The target is the molecular chaperone TorD from Eggerthella sinensis.

Target sequence: MEQHEREEVTAVNAARKGFYEFLASVYKLELTDEQIATVATQALPLDDEYVGGGYAQVKEYLRHRDSGTRQELAVDYARVFLCAGMYEQMTAPPYESVYTSEEHLLMQDARDAVLAFYRGEELDLPADNTTPEDHLSFEFQFMAKLVERAQAALEAGDETRYEELCAKQRAFYDEHLAPWVPHLCADVRAYARTGFYRGIADVTEGFLKLEGEILALCARAA

Starting nanobody, numbered sequentially rather than by an antibody scheme: DVQLVESGGGLVQAGGSLRLSCAASGFLFRLYRMYWGRQAPGKGREWVSDISLSGSRTYYASSVKGRFTISRDNAKNTLYLQMNNLKPEDTALYYCVKGPFILFSSPEVWGQGTQVTVSS

The two are predicted to dock like this:
Amino acid sequence: MEQHEREEVTAVNAARKGFYEFLASVYKLELTDEQIATVATQALPLDDEYVGGGYAQVKEYLRHRDSGTRQELAVDYARVFLCAGMYEQMTAPPYESVYTSEEHLLMQDARDAVLAFYRGEELDLPADNTTPEDHLSFEFQFMAKLVERAQAALEAGDETRYEELCAKQRAFYDEHLAPWVPHLCADVRAYARTGFYRGIADVTEGFLKLEGEILALCARAA
Amino acid sequence: DVQLVESGGGLVQAGGSLRLSCAASGFLFRLYRMYWGRQAPGKGREWVSDISLSGSRTYYASSVKGRFTISRDNAKNTLYLQMNNLKPEDTALYYCVKGPFILFSSPEVWGQGTQVTVSS
């Protein structure tokens, strides 16, 4: 691999890791004032085919931000993702098992399956964790960790480990993200009241389409 | 040193066909969306077609849909445009374009272009 190609792979991995970490944070908790300011002021890829339209919607919402914006976003987060104060069918709970079980219930086979992936990389959630392991924030954090480890393998010249980690990213994407996250995104678009969360849904789905194209180049896990 | 070298242009009669190629180097070709643009005499630059990283998704301007086919060979770092049923209004300088890097604001990179001239 030529030096400029290694630099490009490194840049892509850094961006993908950062993107998974960003989306994980957006789905895990309501935004802080610092996070709102960061998104409002950072350069974003507004012309990108996959994520540009969603980011444009987010930036448009934030162009009109004021002292009430944090509270507005917190209320929308609670209503859509925490199911506060509304009918359950007008929400988008961010758990894989909700969208993949026959009964649409938490703590089903999806939880056990993602745990097996986490443990296969010797990753454990905090001992005091009370959030189901198939929450989207944890699944995105796991992808971010896989990307980080793949980058470390690339830097160490460990091609076997790099290829293994790429195949694992593909397997996790195919088995635990692609089957359900587009349905979550559709529900967020339907039920969120802010252009922020509707835009985030578009960004999430667009990013996963891009990830699907990137990861299709990886070998399948053995 | 990003380089985009177009070839395959020329003079063709209306109804004819041409196949454009773009040899790419200096970047990891498979990680970029690629597209063809064109500029007719006295006109601004126009998007013709674009293609996703893997080639799984292709898009066309309404003026060329059904007549032009974009493709890529990631193993050869080459972008293609098959142009069938050419019309005089297709006369233009055709450019290979490297799209922005994903998740970054970066400028597009345009090649030098290859001339296509369609006689009536």
């Amino acid at each position: 691999m030529e030096q400029h190609e290694r630099e490009e792979v490194t840049a892509v991995n850094a961006a993908r890791k950062g993107f998974y970490e960003f989306l994980a944070s957006v789905y895990k908790l309501e935004l802080t004032d610092e996070q709102i300011a960061t998104v409002a002021t950072q350069a974003l890829p507004l012309d990108d085919e996959y994520v540009g339209g969603g980011y444009a919607q987010v930036k448009e919402y934030l162009r009109h931000r004021d002292s009430g914006t944090r509270q507005e976003l917190a209320v929308d987060y609670a209503r859509v993702f925490l199911c506060a104060g509304m009918y359950e069918q007008m929400t988008a709970p961010p758990y894989e098992s909700v969208y993949t079980s026959e009964e649409h219930l938490l703590m089903q086979d999806a939880r056990d399956a993602v745990l097996a992936f986490y443990r296969g990389e010797e990753l454990d959630l905090p001992a005091d964790n009370t959030t189901p392991e198939d929450h989207l924030s944890f699944e995105f954090q796991f992808m971010a960790k896989l990307v980080e480890r793949a980058q470390a393998a690339l830097e160490a010249g460990d091609e076997t480990r790099y290829e293994e980690l790429c195949a694992k990213q593909r397997a996790f994407y195919d088995e635990h993200l692609a089957p359900w996250v587009p349905h979550l995104c559709a529900d967020v678009r339907a039920y969120a009241r802010t252009g922020f969360y509707r835009g985030i849904a578009d960004v999430t789905e667009g990013f996963l389409k891009l990830e699907g194209e990137i990861l299709a180049l990886c070998a399948r896990a053995a | 040193d990003v380089q985009l070298v177009e070839s395959g242009g020329g003079l063709v009669q209306a109804g004819g066909s041409l196949r454009l190629s773009c040899a790419a180097s200096g970047f990891l070709f498979r990680l970029y969306r690629m597209y063809w643009g064109r500029q007719a005499p006295g006109k601004g630059r126009e998007w013709v077609s674009d293609i996703s990283l893997s080639g799984s998704r292709t898009y066309y301007a309404s003026s060329v849909k059904g007549r032009f086919t974009i493709s890529r060979d990631n193993a050869k770092n080459t972008l293609y445009l098959q142009m069938n049923n050419l019309k005089p209004e297709d006369t233009a300088l055709y450019y290979c374009v490297k799209g922005p890097f994903i998740l970054f604001s970066s400028p597009e990179v345009w090649g030098q272009g290859t001339q296509v001239t369609v006689s009536s």

All structures and binding changes here are computed predictions, not laboratory measurements.

Is L53N+S56R+R57Y+F101Y predicted to gain affinity? The binder's Ser56 and Leu53 backbone hydrogen-bond to target Glu213, Arg57 lies near the like-charged target Lys209, and Phe101 rests on target Ala11 and Val12.

Result: No, predicted affinity falls, and the starting design remains the incumbent. The mutant cannot be placed reliably on TorD, and no single mutation can be blamed.

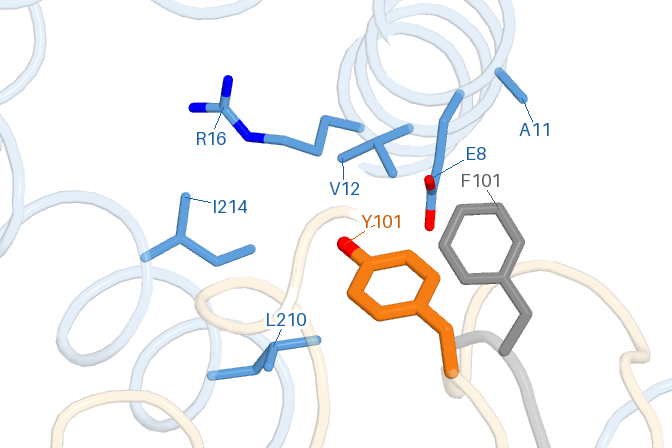
F101Y, with the old side chain gray, the new one orange, and target residues including Ala11 and Val12 blue. Only one of the repeated predictions is pictured each time, with dashes for its possible hydrogen bonds; the discussion ignores those that don't recur across predictions.

Would you expect L28H+R33Y+R57W+I102W to loosen the binder's hold? Binder Leu28 touches target Glu5 and Glu8, Arg33 forms a salt bridge with target Glu49, Arg57 neighbors target Lys209, and Ile102 nestles against target Val12, Leu210 and Ile214.

Result: Yes, the modelled hold loosens, with no dependable pose. Tryptophan may be too bulky at position 102, but that mutation is not tested alone.

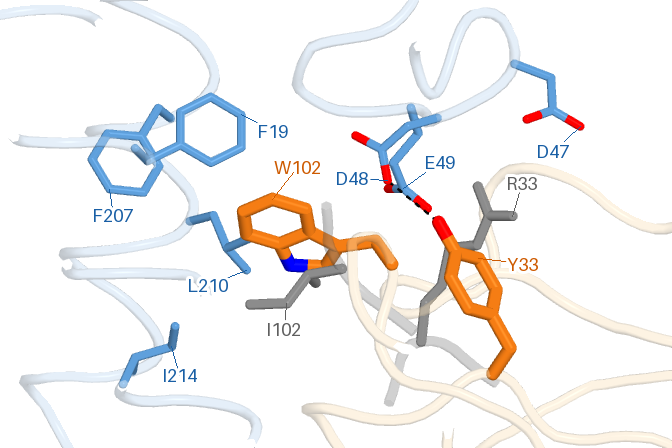
I102W and R33Y, shown with target Phe19, Glu49, Leu210 and Ile214.

With S54T+P100F+F101L+F104P, would the binder hold on more firmly? Its Ser54 hydrogen-bonds to target Glu213. In CDR3, Pro100 has no lasting contact, while Phe101 and Phe104 together cover target Ala11, Val12 and Ala15.

Result: No, it is predicted to hold less firmly. The mutant's placement is uncertain, so contacts cannot explain the loss.

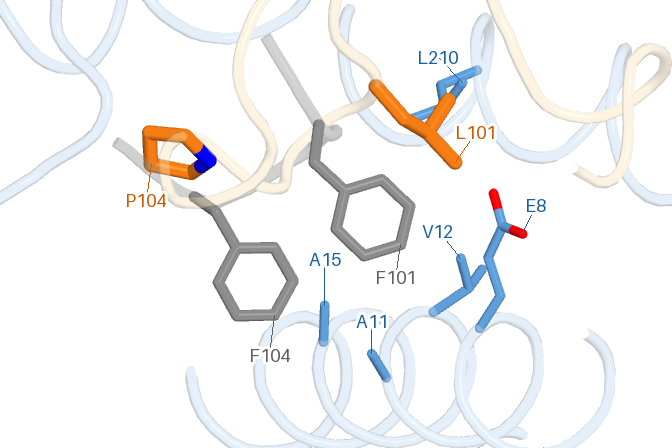
F101L and F104P beside target Ala11, Val12 and Ala15.

Consider D50P, which removes a CDR2 aspartate close to the similarly negative target Glu49. Does it raise, lower or preserve binding?

Result: It lowers predicted binding and leaves no trustworthy pose. Proline restricts the backbone and lacks an amide hydrogen, so it may distort the binder enough to outweigh any relief from repulsion.

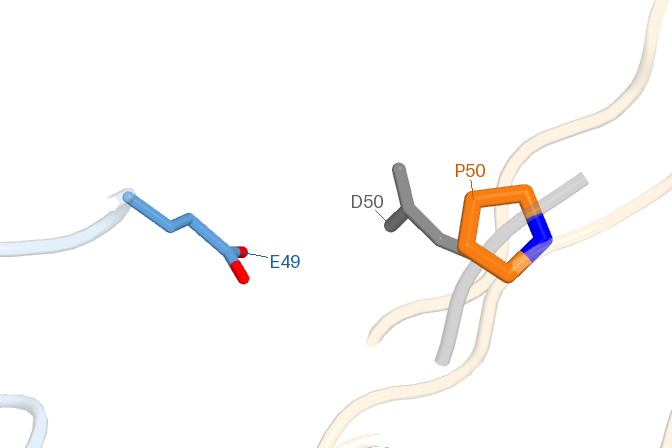
D50P beside target Glu49.

Is S52I a gain-of-affinity mutation? Ser52, in CDR2, hydrogen-bonds to target Glu213.

Result: No, computed affinity drops. No clear binding mode emerges, but isoleucine has no hydroxyl to offer the carboxylate, and its bulk may crowd the site.

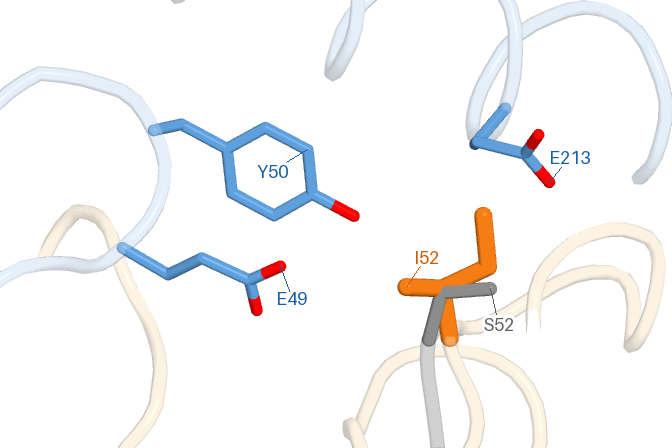
S52I with target Glu49, Tyr50 and Glu213.

Would you expect L28P+R30S to loosen the hold? In CDR1, Leu28 lies against target Glu5 and hydrogen-bonds through its backbone to target Glu8, while Arg30 leans on target Leu217.

Result: Yes, the predicted hold loosens, and the pose is unresolved. Proline may forfeit the backbone bond, although shortening Arg30 could also matter.

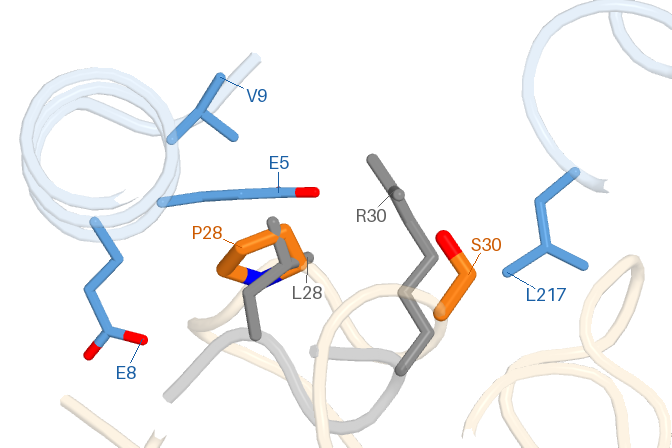
L28P and R30S with target Glu5, Glu8 and Leu217.

Would a binder carrying L53S+F101G grip more firmly? The backbone of binder Leu53 bonds to target Glu213, and the ring of binder Phe101 meets target Ala11 and Val12.

Result: No, the modelled grip is weaker, without a reliable pose. Both mutations remove hydrophobic surface, which may account for the decline.

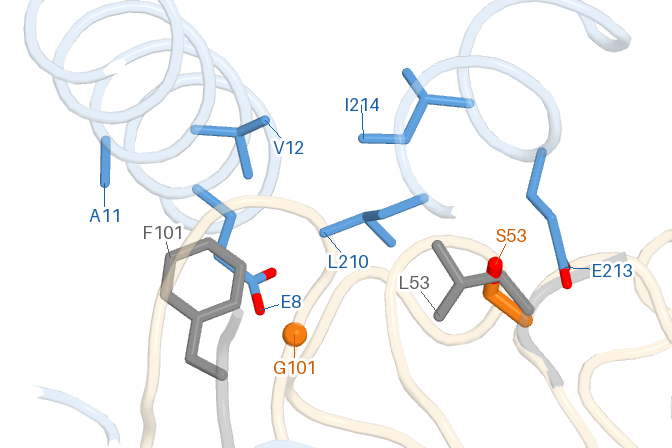
L53S and F101G, laid onto the incumbent's pose, with target Ala11, Val12 and Glu213.

Consider D50I+S54G+F101S+F104P. Binder Asp50 sits near target Glu49, Ser54 bonds to target Glu213, and the two phenylalanines cover target Ala11, Val12 and Ala15. Is binding raised, lowered or preserved?

Result: Predicted binding is roughly preserved, and the starting design stays the incumbent. Binder Ile50 and Ser101 make no lasting contact, Gly54 grazes target Leu217, and Ser56 loses its bond to target Glu213. However, the pose shifts: binder Pro104 meets target Ala11 and Val12, Leu53 reaches target Ile214, and Ile102 reaches target Phe19 and Pro45. This new packing plausibly offsets the losses.

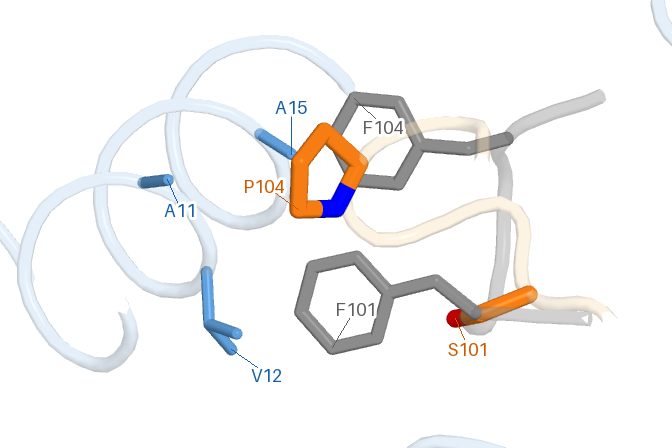
F104P and F101S near target Ala11, Val12 and Ala15, with the old binder laid onto the new pose.

Does S54T+I102P bring a gain in affinity? Binder Ser54 bonds to target Glu213 through both backbone and side chain, and Ile102 contacts target Val12, Leu210 and Ile214.

Result: Yes, predicted affinity improves, and this mutant becomes the incumbent. Thr54 keeps the backbone bond and packs against target Glu213, Pro102 sits on target Leu210, and binder Ser105 gains a hydrogen bond to target Asp47. Proline may steady CDR3 in a useful shape, though the two mutations cannot be credited separately.

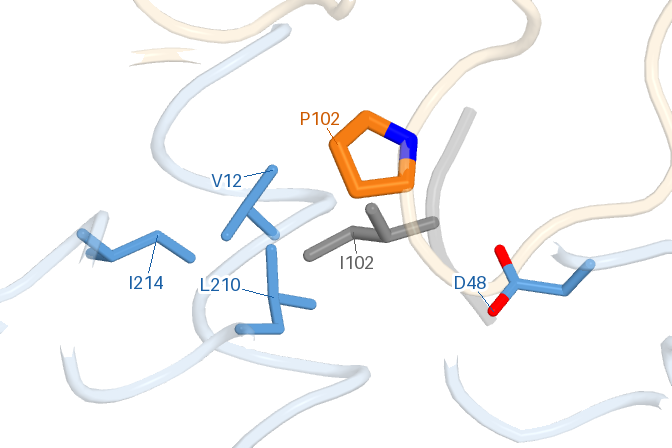
I102P among target Val12, Asp48, Leu210 and Ile214.

Would you expect F101L to loosen the hold? In the incumbent, Phe101 lies across Glu8, Ala11 and Val12 of a target helix.

Result: No, the predicted hold tightens, and F101L is carried forward. Leu101 contacts target Val12, while binder Phe104 picks up target Ala11. The smaller hydrophobic side chain may let its neighbors settle against the helix. This mutation and S54T both appeared in an earlier losing combination, so a group's outcome need not apply to each member.

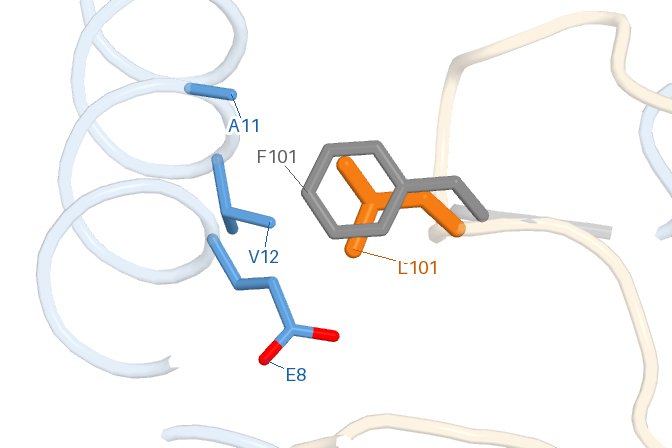
F101L against target Glu8, Ala11 and Val12.

With F104P alone, would the binder hold on more firmly? Phe104, in CDR3, rests on target Ala11 and Ala15.

Result: No, the computed hold is less firm. Pro104 touches the same alanines, and binder Leu31 gains target Val9. Yet binder Leu103 loses its backbone bond to target Asp48 and its contact with target Val51, and Ser105 lets go of target Asp47. Proline probably reshapes this version of the loop at its neighbors' expense, although an earlier mutant with a shifted pose accommodates it.

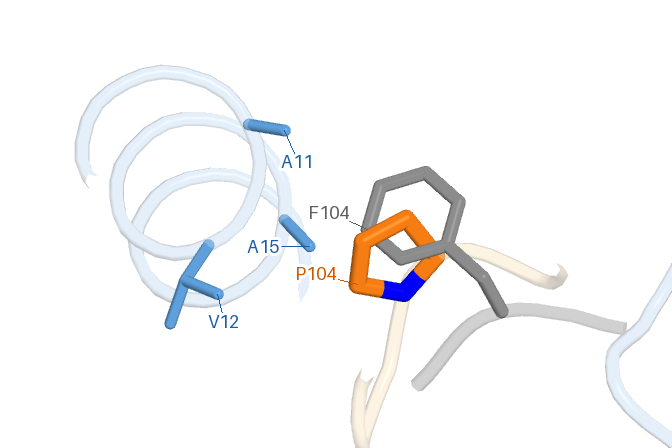
F104P against target Ala11, Val12 and Ala15.

Consider T54K+S105K. Binder Thr54 hydrogen-bonds to and packs against target Glu213, and Ser105 bonds to target Asp47. Does the pair raise, lower or preserve binding?

Result: It lowers predicted binding sharply. Neither lysine forms a salt bridge: Lys54 lies on target Ala216, and Lys105 finds no steady partner. Binder Leu53 and Ser56 also lose contacts with target Glu213, although Arg57 gains target Glu49 and Tyr50. Lysine seems too long to replace these close hydroxyl bonds, despite its complementary charge.

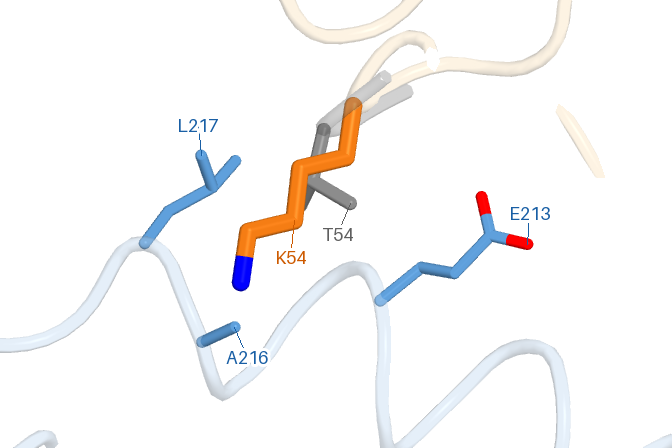
T54K with target Glu213, Ala216 and Leu217.

Is L101E a gain-of-affinity mutation? Binder Leu101 packs against target Val12.

Result: No, predicted affinity falls steeply, and no convincing pose remains. Glutamate would put a charge against a nonpolar patch and near target Glu8. That probably costs more than lost packing alone, since neutral serine is tolerated here in an earlier combination.

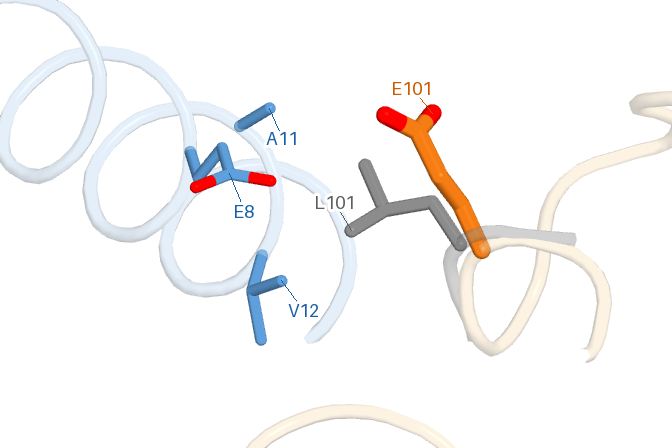
L101E near target Glu8, Ala11 and Val12.

Would you expect F27M+L28F+Y32N+S105F to loosen the hold? In CDR1, Phe27 skims target His4, Glu5 and Glu8, Leu28 contacts the same two glutamates, and Tyr32 packs against and bonds to target Glu8. Binder Ser105 bonds to target Asp47.

Result: Yes, the modelled hold loosens. Met27 makes a backbone bond to target His4, Phe28 keeps its backbone bond while covering target Glu5, Glu8 and Val9, and binder Lys98 gains a salt bridge to that Glu8. But Asn32 hardly reaches the target, Phe105 trades its hydrogen bond for packing against target Leu44 and Pro45, and binder Thr54 and Ser56 lose side-chain bonds to target Glu213. The lost bonds apparently outweigh the additions.

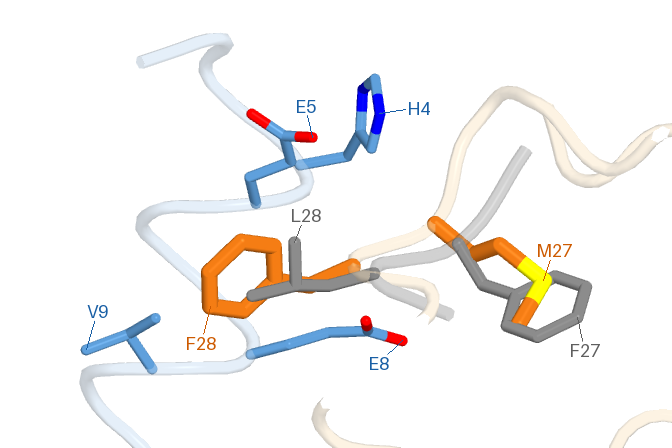
L28F and F27M along target His4, Glu5, Glu8 and Val9.

Would T54K+L101F give a firmer grip? Binder Thr54 is hydrogen-bonded to target Glu213, and Leu101 touches target Val12.

Result: No, the predicted grip is far weaker, with no dependable placement. The mutant reverses a favorable mutation and again puts lysine at position 54, so both changes may contribute.

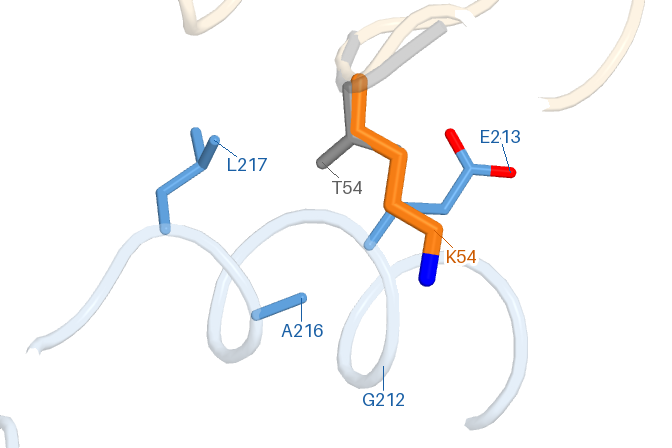
T54K beside target Gly212, Glu213, Ala216 and Leu217.

Consider R33Y+L53Y+P100N+F104V. Binder Arg33 forms a salt bridge with target Glu49, Leu53 contacts target Glu213, Pro100 has no regular partner, and Phe104 covers target Ala11 and Ala15. Does binding rise, fall or stay level?

Result: Predicted binding rises, making this the incumbent. Tyr33 packs against target Glu49 without the salt bridge. Tyr53 keeps the backbone bond to target Glu213 and reaches target Tyr50 and Leu210, with binder Arg57 also meeting that tyrosine. Asn100 only brushes target Asp47, and Val104 the two alanines. The ring at 53 may help by spanning a target loop and helix, but its effect is not isolated.

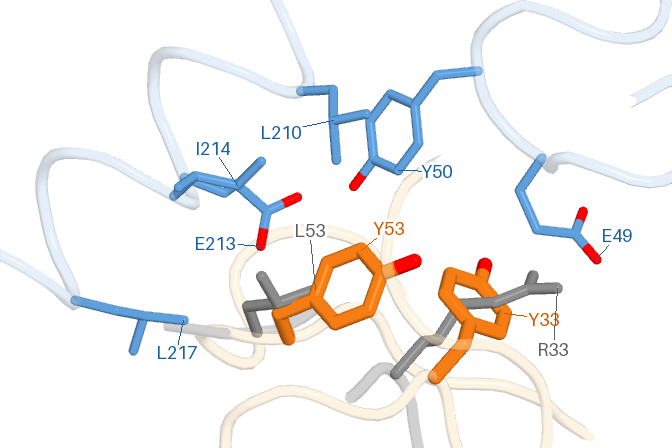
L53Y and R33Y with target Glu49, Tyr50, Leu210 and Glu213.

Is Y33N+N100Y a gain-of-affinity pair? Binder Tyr33 lies against target Glu49, and Asn100 lightly touches target Asp47.

Result: No, computed affinity drops greatly. Asn33 hydrogen-bonds to target Glu49, while Tyr100 merely grazes target Asp48 and Glu49. Binder Tyr53 finds new bonds to the target backbone at Leu210 and Ile214, but binder Ser52 and the backbones of Tyr53 and Thr54 lose theirs to target Glu213. Disruption of that CDR2 cluster is the likely cost.

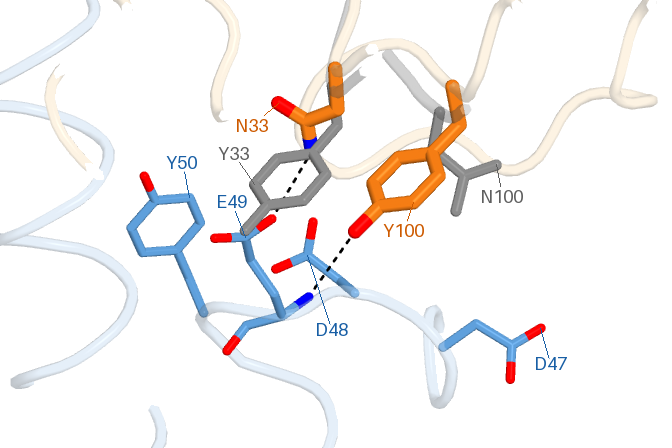
Y33N and N100Y by target Asp47, Asp48, Glu49 and Tyr50.

The best design overall carries R33Y+L53Y+S54T+P100N+F101L+I102P+F104V. It is predicted to bind far better than the start, and its interface is modelled with confidence.

Final sequence: DVQLVESGGGLVQAGGSLRLSCAASGFLFRLYYMYWGRQAPGKGREWVSDISYTGSRTYYASSVKGRFTISRDNAKNTLYLQMNNLKPEDTALYYCVKGNLPLVSSPEVWGQGTQVTVSS

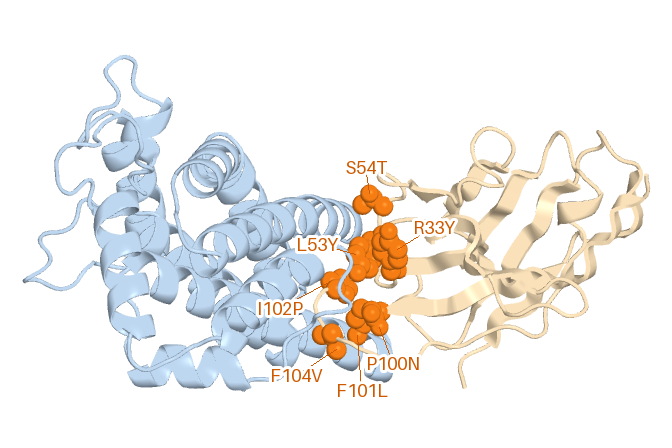
The final complex, with the target pale blue, the binder pale orange and side chains that differ from the start as orange spheres.

The predictions favor a binder that surrounds target Glu213 with CDR2 hydrogen bonds, using small hydroxyl side chains at 52 and 54 and the backbone at 53 and 54. Tyrosines at binder positions 33 and 53 fit against target Glu49 and Tyr50, though their support comes from a combined mutant. In CDR1, Tyr32 and the Leu28 backbone bond to target Glu8.

In CDR3, the predictions favor nonpolar residues of modest size: Leu101 on target Val12, Pro102 on target Val12, Leu210 and Ile214, and the never-mutated Leu103 among target Ala15, Phe19, Val51 and Phe207. Bonds from the Leu103 backbone and Ser105 tie this loop to target Asp48 and Asp47, respectively.

Judged singly, the binder mutations to avoid are proline at 50, isoleucine at 52, glutamate at 101 and, in this pose, proline at 104. Lysine at 54 and large side chains at 105 are also suspect, but are seen only in combinations. Extra contacts elsewhere bring no predicted gain in these mutants when the hydrogen-bond cluster around target Glu213 comes apart.